Biochemist: This site on a YfiR family protein mixes greasy helical side chains with charged and polar ones. How can a nanobody cover the former while satisfying the latter?

The target: MTVSAYAARPLELEIKASFLYHFTQFLQWPSSKLSDNTEPMRICLMAPDYFSDIFEQMIQGKTQGGHSFLTVRNPSPKNVQGCHLIFFDQGYSSQWSHIRQLLGTEAILTVGETDGFLHSGGMIQFFLEMQKFRFAINPEVIKARDLVVSSKLLRLAKIVTNPP

The starting nanobody, numbered sequentially like the target: QVQLQESGGGLVQAGGSLRLSCAASGNDFEIFLGGWYRQAPGKEREFVAGINWDDVTFYADSVKGRFTISRDNAKNTVYLQMNSLKPEDTAVYYCAVLAVSRRRLTDFLSYWGQGTQVTVSS

A model of the two together, with the target as the first chain:
Amino acid sequence: MTVSAYAARPLELEIKASFLYHFTQFLQWPSSKLSDNTEPMRICLMAPDYFSDIFEQMIQGKTQGGHSFLTVRNPSPKNVQGCHLIFFDQGYSSQWSHIRQLLGTEAILTVGETDGFLHSGGMIQFFLEMQKFRFAINPEVIKARDLVVSSKLLRLAKIVTNPP
Amino acid sequence: QVQLQESGGGLVQAGGSLRLSCAASGNDFEIFLGGWYRQAPGKEREFVAGINWDDVTFYADSVKGRFTISRDNAKNTVYLQMNSLKPEDTAVYYCAVLAVSRRRLTDFLSYWGQGTQVTVSS
């Protein structure tokens, strides 16, 4: 496996970054979590700086429903409940294990790519299957946290209802 | 299954402009993400510009304000307008496309173009 931190494999990183941005556009947060246009949508990245750099380039000047974006890199556990979306990169399974218990019932979209992410209560998981990029969604977990997901996004996903 | 054909590269003086085109051909696909990358001799391939299905555009800092990515869905073509070119923009420019199959909407595959040389002389 080749690990290039900075540029040699940009397609995989740009794809993930583009899907994270895409998810912000196809989910709706309740007003109790994201109220008016004066507060930013907080995107928390448990990820290496080289990924976070790409994501920040992609969202410069962009909004969701009038909300600006605020990127929070590797937030401490005490700060994660303020996130609207939290992403866990491949090497961050221990952080997910710790943080998932702290999220409670908050309307926070969880996205990961570690093995077992959906089984452990995650909402969206990236994966590769026979060189194809794919993602899986558990819509019941999303609905249980008062998030509303568009059918347009669901049509692109592998749907998971009960983790094995 | 999807083939990309790039055009529009060449030699231009500093301060000049070029427009690159990337025509995608094939059956039963839609473009989810289009992009341009570049690779200068001795360097790694780097991202230049991207455009998603909703025409949201994003750019590397080094080209922001000078380059504009766009696309024409009717022609399955992605464009890169390059203005105010500098010698450091000299590179092979590669189109890339993430396509989704109309037959299996869950399947996303990326494709690379062959590359086109852009040379900016001082």

Structural biologist: That depends on side-chain fit. All structures and outcomes here are computed, and none is measured.

Biochemist: What does V56I+F58L do to the starting design?

Structural biologist: Predicted binding is stronger, making this mutant the reference. In CDR2, I56 keeps valine's contacts with target Y21 and K62 and adds M58. L58 extends beyond target M58 to E14 and Q57, while binder Y59's backbone gains a hydrogen bond to Q57. Branched aliphatic chains seem to suit this helical surface.

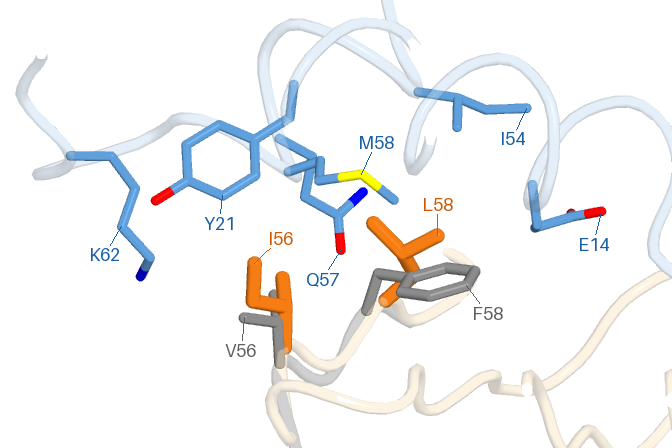
V56I+F58L near target Y21, Q57 and M58, with old side chains gray, new ones orange and target residues blue. In every panel, a dashed line is a polar contact in that particular model; some don't hold up in repeat predictions, and the text doesn't count them.

Biochemist: What about T106G+S110D, in CDR3?

Structural biologist: It scores far below the reference, with no reliable binding pose. T106 normally hydrogen-bonds to target R134 and touches L156 and A157, while S110 lies against target P10. Removing threonine's side chain or adding charge could each be responsible.

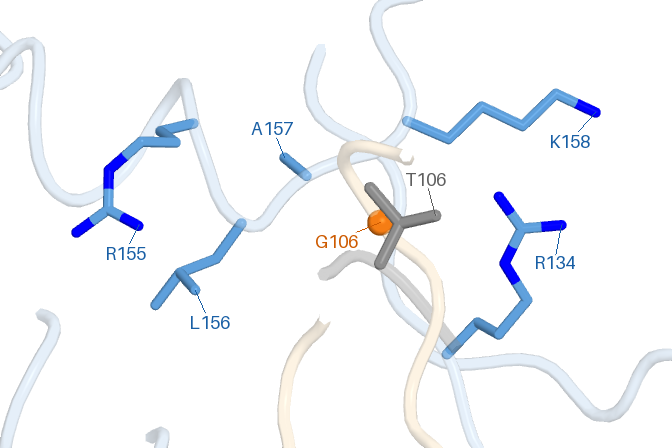
T106G near target R134, L156 and A157.

Biochemist: And L33Y+G34Y, in CDR1?

Structural biologist: Predicted binding is much weaker. Y33 adds target L11 to leucine's E14 and I15 contacts, but Y34 finds no lasting partner, and binder A96 loses target P10 and L11. A ring replacing glycine may crowd its neighbours.

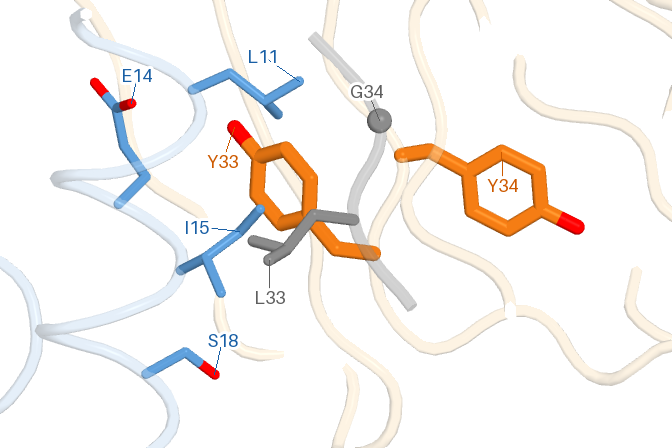
L33Y+G34Y near target L11, E14 and I15.

Biochemist: How does I56W+F108Y+S110T fare?

Structural biologist: It is far less likely to bind, by the model, and has no dependable pose. In the reference, CDR3's F108 nestles among target I15, F19 and F133. A hydroxyl may be unwelcome there, though extra bulk at 56 or 110 could also explain it.

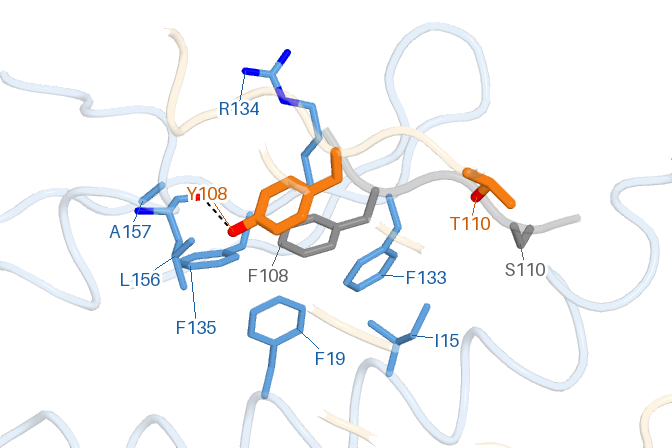
F108Y+S110T near target I15, F19 and F133.

Biochemist: What happens with F32I+S110D?

Structural biologist: The predicted effect is strongly negative, again without a trustworthy pose. CDR1 gives up the ring resting against target F19. Both S110D mutants fare badly, suggesting that charge there is unsuitable, but neither isolates it.

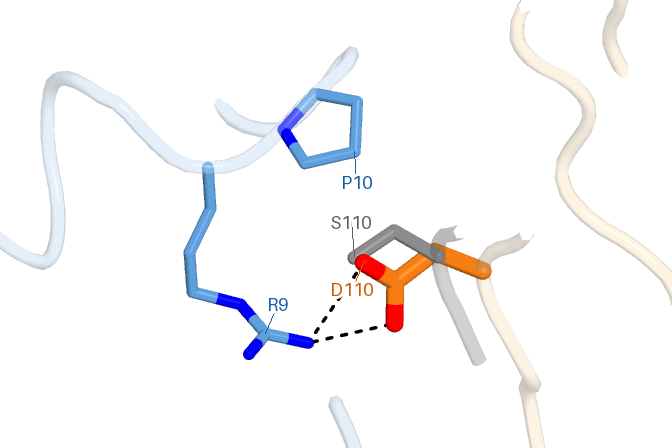
S110D near target R9 and P10.

Biochemist: And L33Y+L105P?

Structural biologist: This is expected to enhance affinity and becomes the reference. Y33 again reaches target L11, and framework Y37 hydrogen-bonds to target E14. In CDR3, P105 only grazes target R155 and L156, as leucine does, but may stiffen the loop. Tyrosine evidently fits at 33, casting suspicion on G34Y earlier.

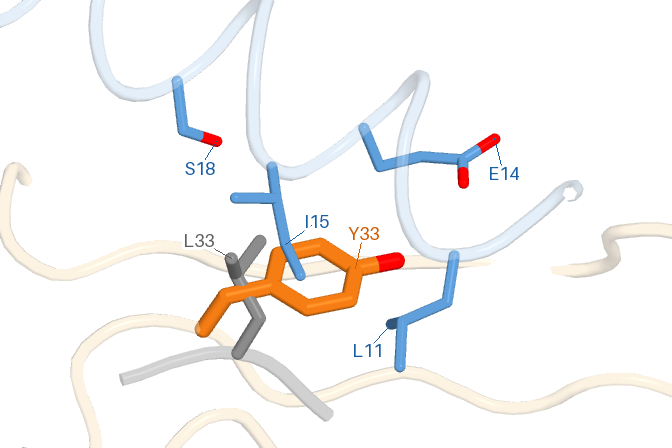
L33Y near target L11, E14 and I15.

Biochemist: What about F32W+L109I+S110A?

Structural biologist: It scores above the reference and replaces it. Where F32 meets target S18 and F19, the larger W32 spans F19, H22 and L156. I109 stays against target K132, and A110 now touches target F133. Broader nonpolar coverage plausibly helps, though the edits cannot be separated.

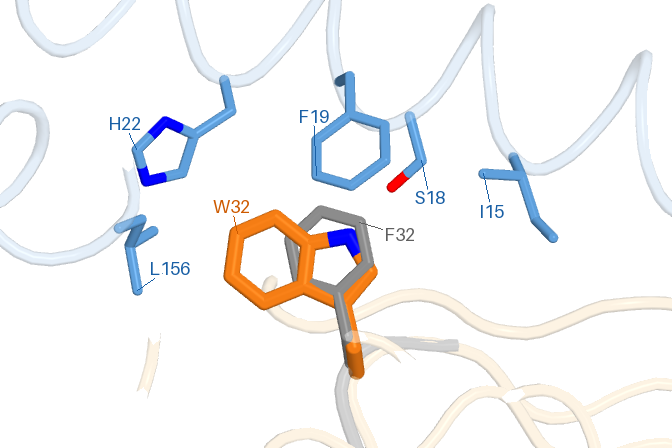
F32W near target F19, H22 and L156.

Biochemist: What does W53L+I56S+A96F give?

Structural biologist: Weaker predicted binding. In CDR2, W53 hydrogen-bonds to target S18 and covers Y21, H22 and F26, whereas leucine merely brushes H22 and K152. S56 loses target M58. CDR3's F96 adds target I15, apparently without compensating.

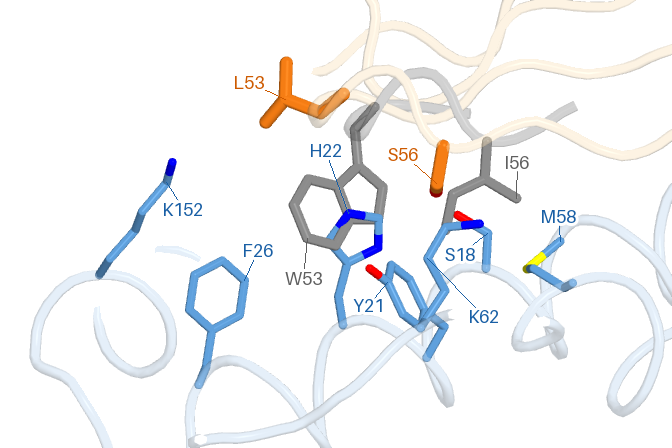
W53L+I56S near target Y21, H22 and M58.

Biochemist: And E30S+N52D+W53F?

Structural biologist: The predicted effect is positive, so this becomes the reference. CDR2's D52 keeps asparagine's hydrogen bond to target S18 and adds one to H22, while W32 also bonds to S18. F53 retains only target H22, and CDR1 position 30 has no persistent contact either way. Better polar pairing may outweigh the smaller ring.

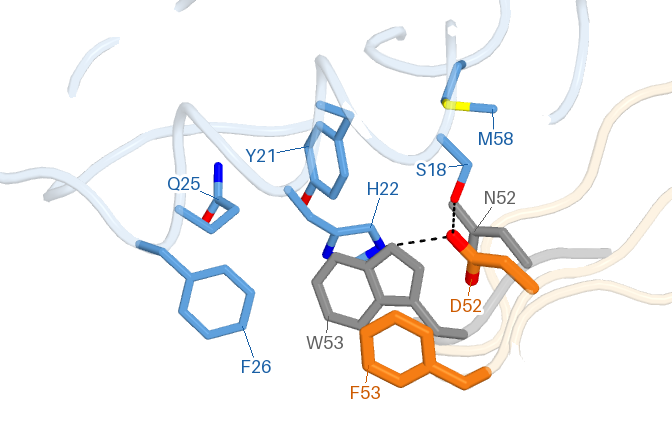
N52D+W53F near target S18, Y21 and H22.

Biochemist: How does W32F+F53W+I56V compare?

Structural biologist: It scores below the reference. F32 keeps none of tryptophan's steady contacts, and binder L98 loses target F19. W53 and V56 touch the same residues as their predecessors, so position 32 is the likeliest cause.

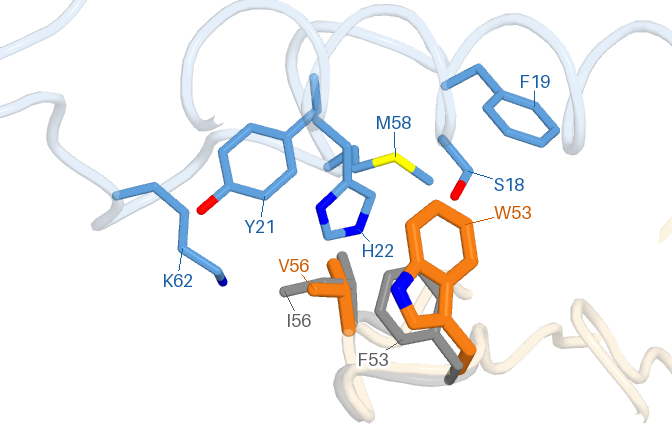
F53W+I56V near target Y21, H22 and M58.

Biochemist: What about W32H+F53K+L98E?

Structural biologist: It is expected to reduce affinity sharply. H32 holds only target F19, K53 lets go of target H22, and CDR3's E98 keeps target I15 but loses F19. Placing a carboxylate against that greasy surface is probably costly too.

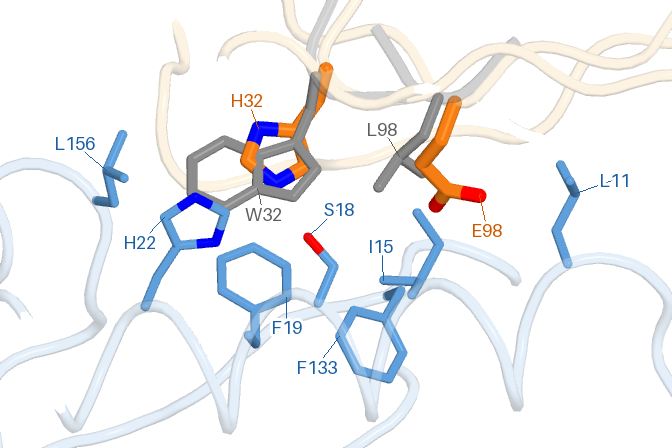
W32H+L98E near target I15, F19 and H22.

Biochemist: And W32F+L58F+P105L?

Structural biologist: Predicted binding is far weaker. F32 retains just target F19, F58 just target M58, and Y59 loses its backbone bond to target Q57. L105 remains peripheral. These reversions shrink two separate patches, which may explain the large drop.

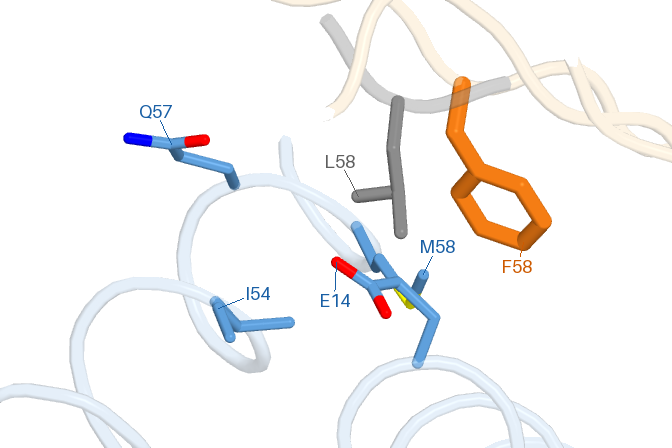
L58F near target E14, I54, Q57 and M58.

Biochemist: What does A96K+I109Q do?

Structural biologist: The mutant is less likely to bind, by the model. K96 still touches target L11, but brings charge to a nonpolar neighbour. Q109 only skims target Q131 and K132, where isoleucine presumably rests against the lysine's hydrocarbon stem.

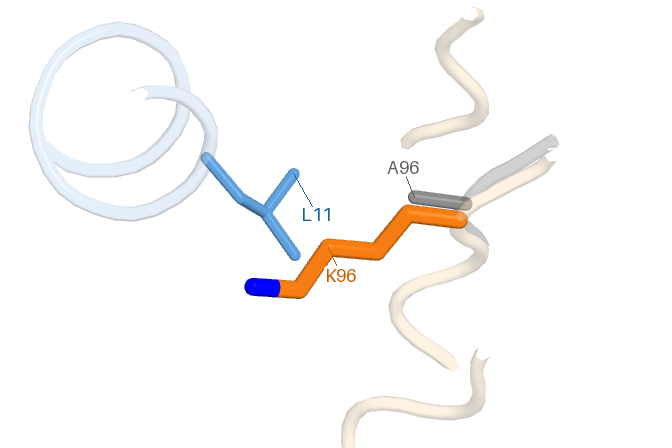
A96K near target L11.

Biochemist: And L58F+Y59L, in CDR2?

Structural biologist: It scores far below the reference. F58 loses target I54 and binder Y37 no longer rests against target E14, although L59 preserves the backbone bond to target Q57. Those modest changes hardly explain the size, but both L58F mutants point toward preferring leucine.

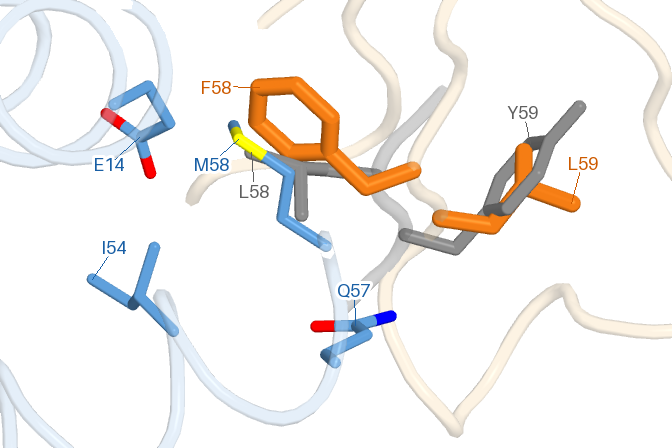
L58F+Y59L near target I54, Q57 and M58.

Biochemist: What about D52E+L98A+P105G?

Structural biologist: The predicted effect is strongly negative. E52 still bonds to target S18 and H22, but binder F53 loses H22, perhaps displaced by the longer chain. A98 falls short of target F19, and G105, still marginal, may loosen CDR3.

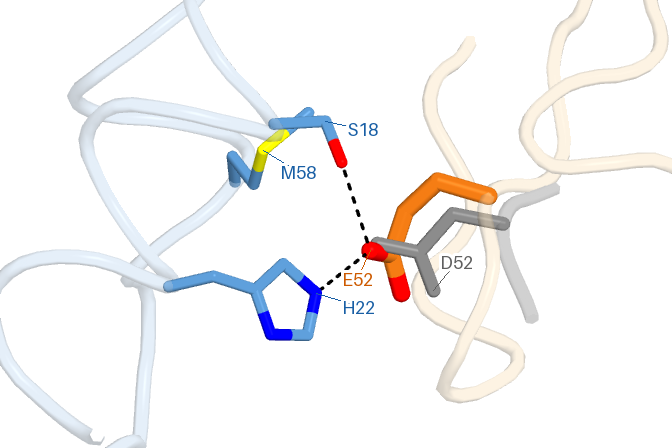
D52E near target S18 and H22.

Biochemist: And D54I+Y59V+I109Q?

Structural biologist: Predicted binding is weaker. In CDR2, I54 still touches target H22 and V59 keeps the backbone bond to target Q57, but D52 loses its bond to target S18. Q109 again loosens contact with target K132, a possible shared cause with the other I109Q mutant.

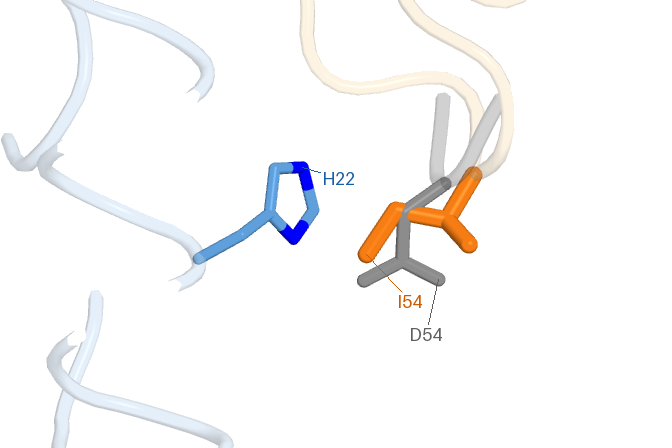
D54I near target H22.

Biochemist: Which design comes out best overall?

Structural biologist: The reference carrying E30S+F32W+L33Y+N52D+W53F+V56I+F58L+L105P+L109I+S110A. It scores far above the start, with a confidently predicted interface.

Its sequence: QVQLQESGGGLVQAGGSLRLSCAASGNDFSIWYGGWYRQAPGKEREFVAGIDFDDITLYADSVKGRFTISRDNAKNTVYLQMNSLKPEDTAVYYCAVLAVSRRRPTDFIAYWGQGTQVTVSS

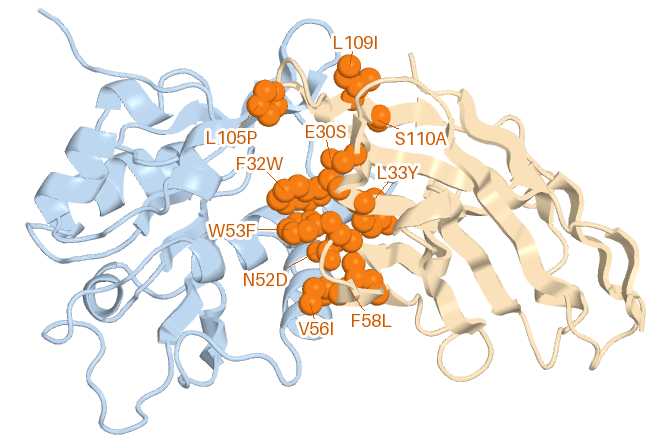
The final complex, target pale blue and binder pale orange, with side chains differing from the start as orange spheres.

Biochemist: So what does this target want from a binder?

Structural biologist: The predictions favor nonpolar cover around target F19, from binder W32, L98 and F108, and tyrosines at 33 and 37 against target L11 and E14. Binder D52 supplies a short hydrogen-bond acceptor for target S18 and H22, with the F53 ring alongside. Aliphatic I56 and L58 cover target M58.

In CDR3, binder F108 pairs its backbone with target F133, I109 rests against target K132, and D107 forms salt bridges with target K132 and R134. D107 is never varied, so its importance rests on contacts alone.

The predictions argue against bulk at binder position 34, phenylalanine at 58, smaller side chains at 32, glycine at 105 or 106, charge at 96, 98 or 110, and glutamine at 109. Every mutant combines edits, so each of these preferences remains an inference.